The target was a carrier domain-containing protein from Paenibacillus, possibly a single domain of it.

Target sequence: MDESAVKETVIRSLEDVLEKKIPSIEECNLINEGLDSFKLLNLLVLLEEELNFEFEDHDLAPENFTTLAAFMNMLSKYNVDTS

Starting nanobody, numbered sequentially along the chain: QVQLVESGGGLVQPGGSLRLSCAASGSSFRRYIAGWYRQAPGKQRELVAHITSRGFSVYADSVKGRFTISRDNAKNTVYLQMNSLKPEDTAVYYCNEGRILRNEYGGGVSIAFLSWGQGTQVTVSS

Predicted structure:
């Protein structure tokens, strides 16, 4: 897994779903930036398609989506495909 | 192309329950968003609920706590359990499937609806 390429994909997807650029994305609380349950659903589906994997139910806990770091840590369990 | 067939609609008294089913033929619901929408006379079609292939679900505020969307991937079927029905729930209910796409220009994402069912009438009346 190319962690840097995956991270770039996740950041682009977050900004696309939230419809704004987030200069503080490495440090911000994503819920405070507007990541509600509807946008989270869109994000999860988009990422499953682009990274060619499926999330496990137990990884969908809210704490995994509060920050970019938590999200990336959760993704590290998967063999995702950026190509 | 997936064909979607809704069933389970009907006439029910306020406070009653109904269970809608949406059976898919052709490709499965995998990797797609499945959902229920409804349209009352004179109103725009509105979202009721969405569910992902892994069971992540979201609901419109007006039905949260009363309706439950679920899926059975082995049967290619999505369900809507409707409890505590109110007259304002009266509508034609449509199931759909779609996918999330990045907008090519201008950023953002959109839902591309791939298939819609014919609809099933739900009437809540005393």
């Amino acid at each position: 897994m190319d962690e840097s390429a995956v991270k770039e994909t996740v950041i682009r997807s977050l900004e696309d779903v939230l419809e704004k650029k987030i200069p503080s994305i490495e440090e911000c609380n994503l819920i405070n930036e507007g990541l509600d349950s509807f946008k989270l659903l869109n994000l999860l589906v988009l990422l499953e398609e682009e990274l060619n994997f499926e999330f496990e139910d137990h990884d969908l806990a809210p704490e995994n989506f509060t920050t970019l770091a938590a999200f990336m840590n959760m993704l590290s369990k998967y063999n995702v495909d950026t190509s | 192309q997936v064909q979607l067939v809704e069933s389970g609609g009907g006439l029910v008294q306020p406070g009653g329950s109904l269970r809608l089913s949406c059976a898919a033929s052709g490709s499965s619901f995998r990797r797609y968003i499945a959902g229920w929408y409804r349209q009352a006379p004179g109103k725009q079609r509105e979202l009721v609920a969405h569910i992902t292939s892994r069971g992540f679900s979201v609901y419109a505020d007006s039905v949260k706590g009363r309706f439950t969307i679920s899926r059975d991937n082995a049967k290619n079927t999505v369900y809507l359990q409707m409890n505590s029905l109110k007259p304002e729930d009266t509508a034609v209910y449509y199931c759909n499937e779609g996918r999330i796409l990045r907008n090519e220009y201008g950023g953002g994402v959109s839902i591309a609806f791939l298939s819609w069912g014919q609809g099933t009438q739900v009437t809540v009346s005393s």

All structures and binding effects were computed rather than measured.

The binder mutant carrying p.Ser53Gly and p.Arg102Gly, compared with the starting design, was predicted to have reduced affinity. Ser53 in CDR2 had made no steady contact, but Arg102 in CDR3 had formed salt bridges with target Asp16 and Glu50, hydrogen-bonded to Ser13 and rested against Leu46, despite the nearby positive charge of Arg12. The mutant could not be placed reliably on the target, plausibly because glycine has no side chain to sustain these interactions.

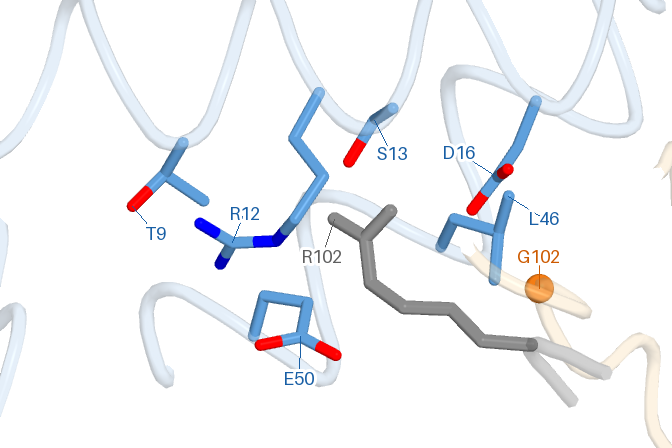
The p.Arg102Gly substitution near target Ser13, Asp16 and Glu50, with the old side chain gray, the new one orange and target residues blue. Throughout, dashed lines are the polar contacts of just the one model drawn; the description keeps to bonds found in a majority of the models.

Judged against the running best, still the starting design, the p.Phe56Ser and p.Val58Ala mutant had a looser predicted hold. In CDR2, Phe56 had covered target Leu40, Leu41, Leu44 and Leu60, while Val58 had met Ser37, Phe38 and Leu41. Shrinking both probably left this hydrophobic patch poorly covered, and no dependable complex emerged.

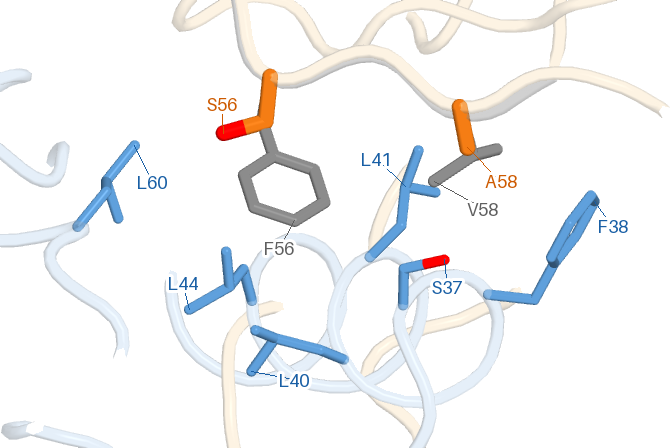
The p.Phe56Ser and p.Val58Ala mutant laid onto the earlier pose, near target Phe38, Leu41, Leu44 and Leu60.

When p.Arg30Trp and p.Gly108Arg were made, modelled recognition of the target deteriorated. Tryptophan could not keep the salt bridge from Arg30 in CDR1 to target Glu54. Gly108 in CDR3 had only grazed target Asp16 and Glu19, where arginine might have offered a complementary charge, but the binding mode became too uncertain to assess this.

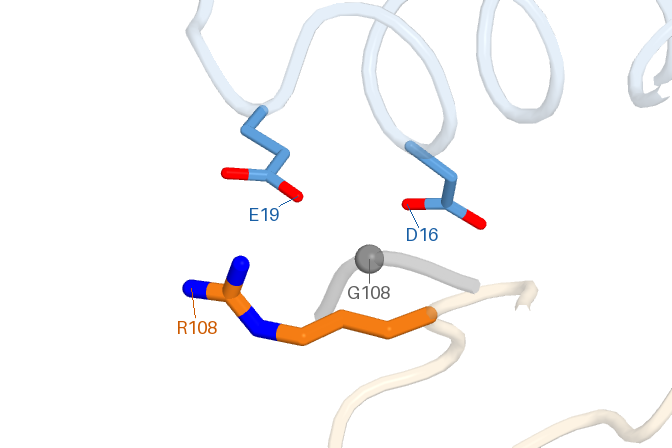
The p.Gly108Arg substitution near target Asp16 and Glu19.

Together, p.Thr52Phe, p.Arg102Phe and p.Gly107Arg were predicted to reduce affinity. Binder Thr52 in CDR2 had fitted against target Leu41 and Val45, and Gly107 in CDR3 had just brushed Asp16. No clear arrangement was found. A ring at position 52 may have been too bulky, and phenylalanine at 102 could not donate hydrogen bonds to the target's carboxylates.

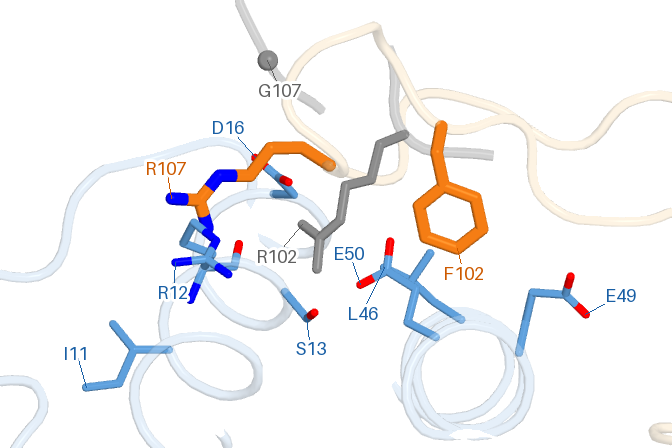
The p.Arg102Phe and p.Gly107Arg substitutions laid onto the earlier pose, near target Asp16, Leu46 and Glu50.

The mutant combining p.Arg30Ser, p.Ile33Thr and p.Gly107Pro had a looser computed hold than the running best, with no settled orientation. Besides giving up the salt bridge to target Glu54, it put a smaller, more polar residue where Ile33 in CDR1 had lain against target Leu41 and Val45. Proline may also have constrained CDR3 unfavorably.

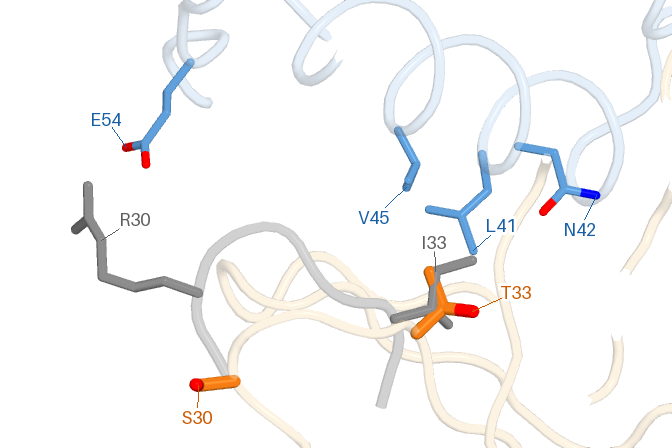
The p.Ile33Thr and p.Arg30Ser substitutions near target Leu41, Val45 and Glu54.

With p.Ile100Met and p.Arg102Asp, predicted recognition declined. Ile100 in CDR3 had nestled against target Asn42, Val45 and Leu46, and methionine at least kept its nonpolar character. Aspartate, however, brought a negative charge to the site facing target Asp16 and Glu50, making repulsion a likely reason that no convincing complex formed in the model.

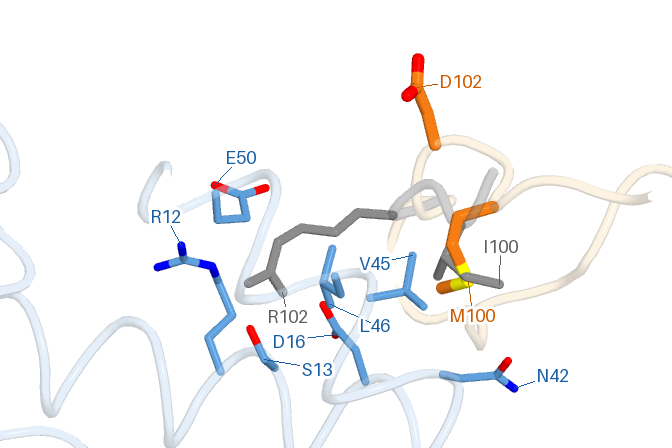
The p.Arg102Asp and p.Ile100Met substitutions near target Asp16, Val45, Leu46 and Glu50.

The combination of p.Arg31Ser, p.Arg54Asn and p.Val109Asn was expected to lower affinity. Arg31 in CDR1 had hydrogen-bonded to target Asn52 and the Glu48 backbone, and Arg54 in CDR2 had bound target Glu56 and the Phe55 backbone. Val109 in CDR3 had leaned on target Asp16 and Val17. Short polar residues probably offered neither the arginines' reach nor the valine's nonpolar surface, and the mutant's position was unresolved.

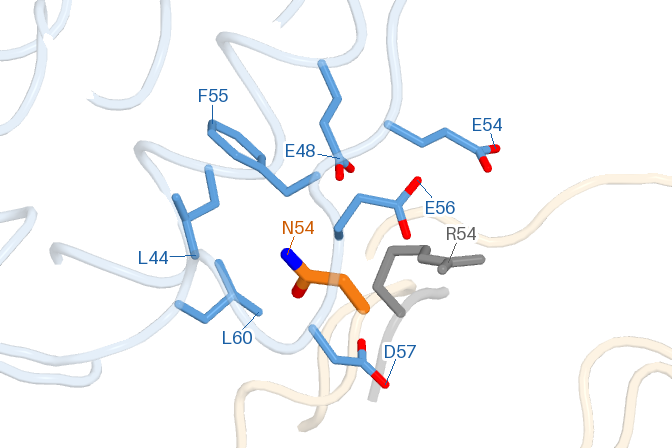
The p.Arg54Asn substitution laid onto the earlier pose, near target Glu54, Phe55 and Glu56.

Against the running best, the p.Val58Ile and p.Val109Ile mutant's modelled grip was weaker. Each substitution added just one carbon, the first beside target Ser37, Phe38 and Leu41, the second beside Asp16 and Val17. The mutant nevertheless lacked a reliable placement. One site may have fitted the longer branched side chain poorly, but the contacts did not establish this.

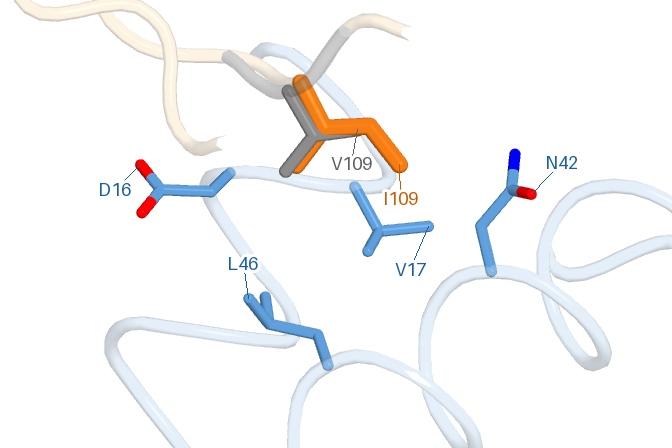
The p.Val109Ile substitution near target Asp16 and Val17.

When p.Leu101Ile and p.Asn103Asp were introduced into CDR3, computed recognition worsened and the binding mode became uncertain. Neither original residue had touched the target steadily, so direct contacts did not explain the result. An altered loop shape, or added negative charge near an acidic surface, may have contributed.

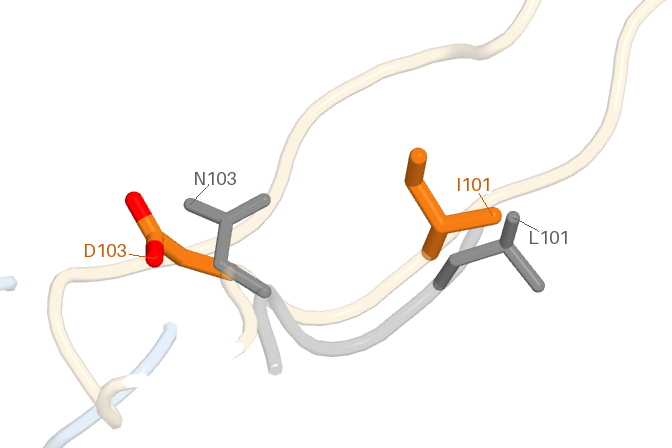
The p.Leu101Ile and p.Asn103Asp substitutions, with no target residue close enough to be drawn.

The pair p.Arg30Asn and p.Gly108Gln was predicted to reduce affinity and yielded no trustworthy complex. Neutral asparagine could not form the salt bridge to target Glu54, and glutamine added bulk where glycine had skimmed Asp16 and Glu19. Either change could have been responsible.

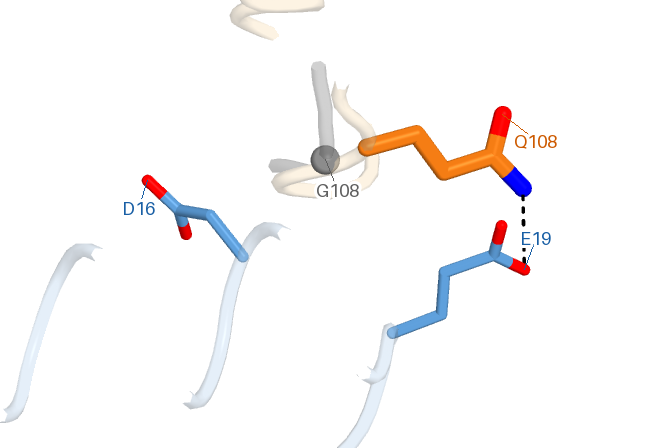
The p.Gly108Gln substitution near target Asp16 and Glu19.

Judged against the running best, the p.Arg30Ser and p.Ile100Val mutant's predicted hold was about the same. Ser30 made no steady contact, while Val100 kept target Asn42 and Val45 but lost Leu46. The salt bridge to target Glu54 thus appeared dispensable, which shifted suspicion in the earlier position 30 mutants toward the accompanying substitutions. The starting design remained the running best.

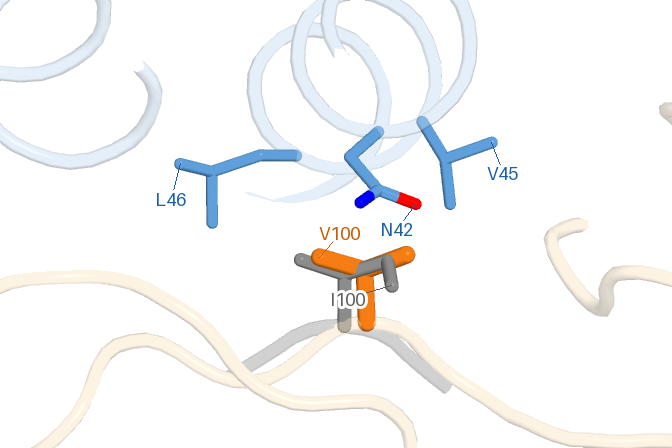
The p.Ile100Val substitution near target Asn42, Val45 and Leu46.

With p.Ser53Ala, p.Tyr59Trp and p.Arg102Gly, modelled recognition deteriorated. Ser53 had lacked a steady partner, and Tyr59 in CDR2 had only brushed target Phe38. As in the first mutant, no firm placement was obtained, and the shared loss of the Arg102 bonds to target Ser13, Asp16 and Glu50 was the simplest explanation.

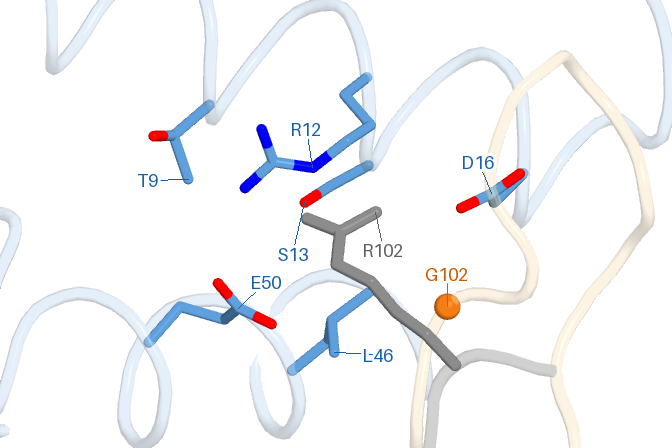
The p.Arg102Gly substitution near target Ser13, Asp16, Leu46 and Glu50.

The set p.Tyr59Gln, p.Leu101Val and p.Gly107Ile was predicted to enhance affinity. Gln59 still only grazed target Phe38, and Val101 made no steady contact. Ile107, however, lay across target Glu15, Asp16, Glu19, Lys20 and Lys21, where glycine had hardly reached Asp16. Glutamate and lysine have aliphatic stems that can accommodate a nonpolar neighbor, so this added surface was the likeliest source of the gain, although binder Arg102 lost its packing against target Ser13. All three substitutions were carried forward.

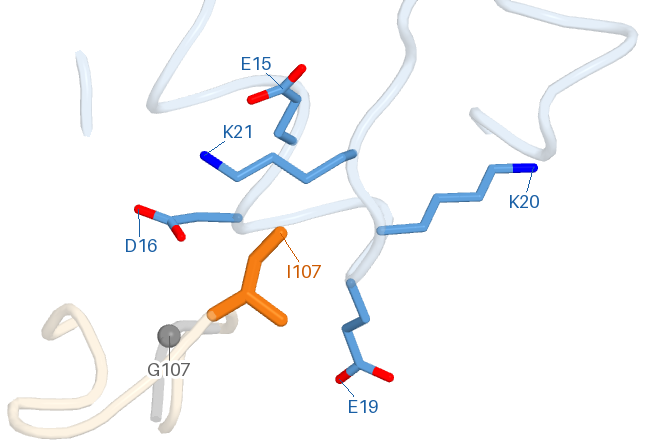
The p.Gly107Ile substitution near target Glu15, Asp16, Glu19, Lys20 and Lys21.

Judged against this new running best, the p.Ile33Leu, p.Phe56Tyr and p.Val58Asn mutant had a far looser predicted hold. All three original residues had converged on target Leu41, with Ile33 also meeting Val45, Phe56 meeting Leu40 and Leu44, and Val58 meeting Ser37 and Phe38. Changing the branching while adding a hydroxyl and an amide probably spoiled this nonpolar fit, and no credible complex remained.

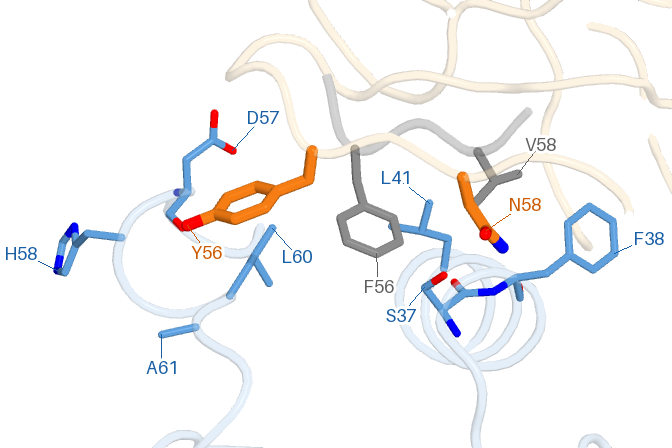
The p.Phe56Tyr and p.Val58Asn substitutions near target Phe38, Leu41 and Leu60.

When p.Ile100Val, p.Arg102His and p.Val109Met were made, computed recognition improved greatly. His102 replaced the salt bridges with hydrogen bonds to target Asp16 and Glu50 and sat against Arg12, Ser13, Asp16 and Leu46. Being largely neutral, it may have avoided repulsion from Arg12 while still donating hydrogen bonds, which glycine, phenylalanine and aspartate side chains could not. Met109 kept target Asp16 and Val17, reached Asn42 and formed a backbone-to-backbone hydrogen bond with Asp16, perhaps helped by its flexible, unbranched shape. Val100 retained target Val45 and Leu46 but lost Asn42. No substitution could be credited alone, and all three entered the running best.

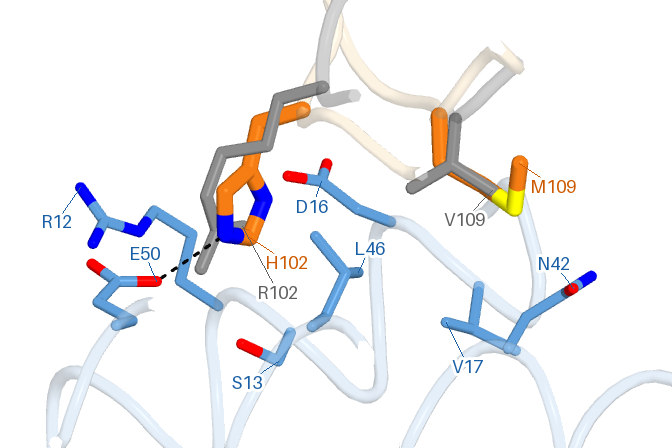
The p.Arg102His and p.Val109Met substitutions near target Arg12, Asp16, Val17, Asn42 and Glu50.

The group p.His50Ala, p.Phe56Trp and p.Arg99Phe was predicted to reduce affinity sharply. His50 in CDR2 had rested on target Phe38, Phe56 now lay against Leu44, Asp57 and Leu60, and Arg99 in CDR3 had formed a salt bridge with Glu49. The mutant had no well-defined position, possibly through some combination of lost packing, an oversized ring and a missing charge pair.

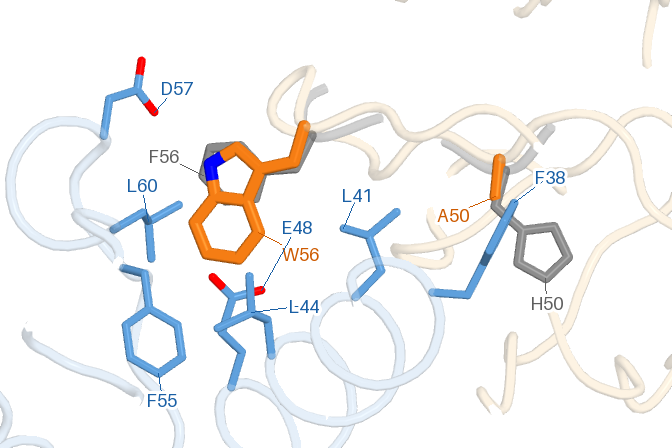
The p.Phe56Trp and p.His50Ala substitutions laid onto the earlier pose, near target Phe38, Leu44 and Leu60.

Against the running best, the p.Ile107Val and p.Ile111Phe mutant's modelled hold was firmer. Val107 kept the isoleucine's contacts with target Glu15, Glu19, Lys20 and Lys21, while Phe111 in CDR3 lightly touched Asn42, where isoleucine had made no steady contact. These small differences did not clearly explain the gain. Both substitutions were retained.

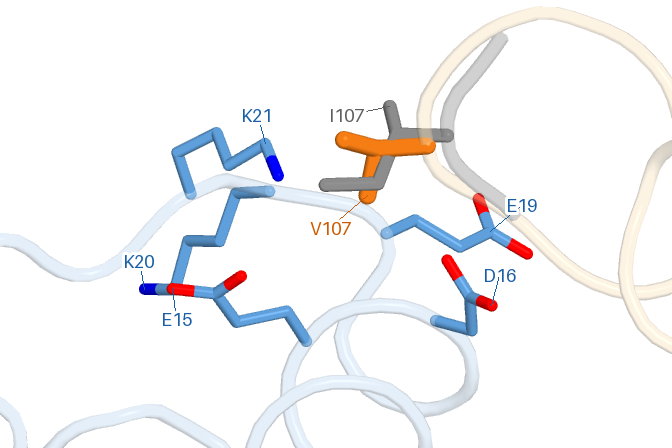
The p.Ile107Val substitution near target Glu15, Glu19, Lys20 and Lys21.

This mutant was the overall best, with a confidently modelled interface and far better predicted binding than the starting design. It carried p.Tyr59Gln, p.Ile100Val, p.Leu101Val, p.Arg102His, p.Gly107Val, p.Val109Met and p.Ile111Phe.

Final sequence: QVQLVESGGGLVQPGGSLRLSCAASGSSFRRYIAGWYRQAPGKQRELVAHITSRGFSVQADSVKGRFTISRDNAKNTVYLQMNSLKPEDTAVYYCNEGRVVHNEYGVGMSFAFLSWGQGTQVTVSS

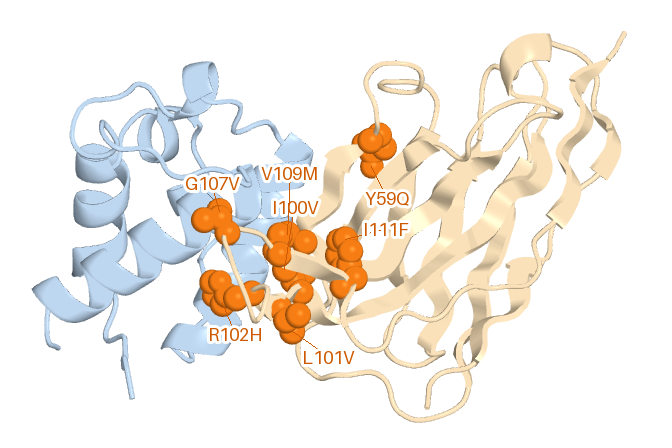
The final complex, with the target pale blue, the binder pale orange and side chains that differ from the start as orange spheres.

Overall, the predictions favored close coverage of the target's hydrophobic face, formed by Phe38, Leu41, Val45, Leu46 and Leu60, by binder Ile33, Leu47, His50, Thr52, Phe56, Val58 and Val100. Around it, they favored keeping binder Arg31, Arg54 and Arg99 opposite target Glu48, Glu49 and Glu54, whereas Arg30 seemed expendable. In CDR3, the preferred combination was a hydrogen-bonding histidine at 102 between target Arg12, Asp16 and Glu50, a branched aliphatic residue at 107 against Glu15 and Glu19 to Lys21, glycine at 108 with its backbone bonded to Asp16, and methionine at 109 reaching Val17 and Asn42. Although always tested alongside other substitutions, the changes the predictions argued against were resizing or adding polarity to binder residues 33, 52, 56 and 58, placing glycine, phenylalanine or aspartate at 102, and adding a large side chain at 108.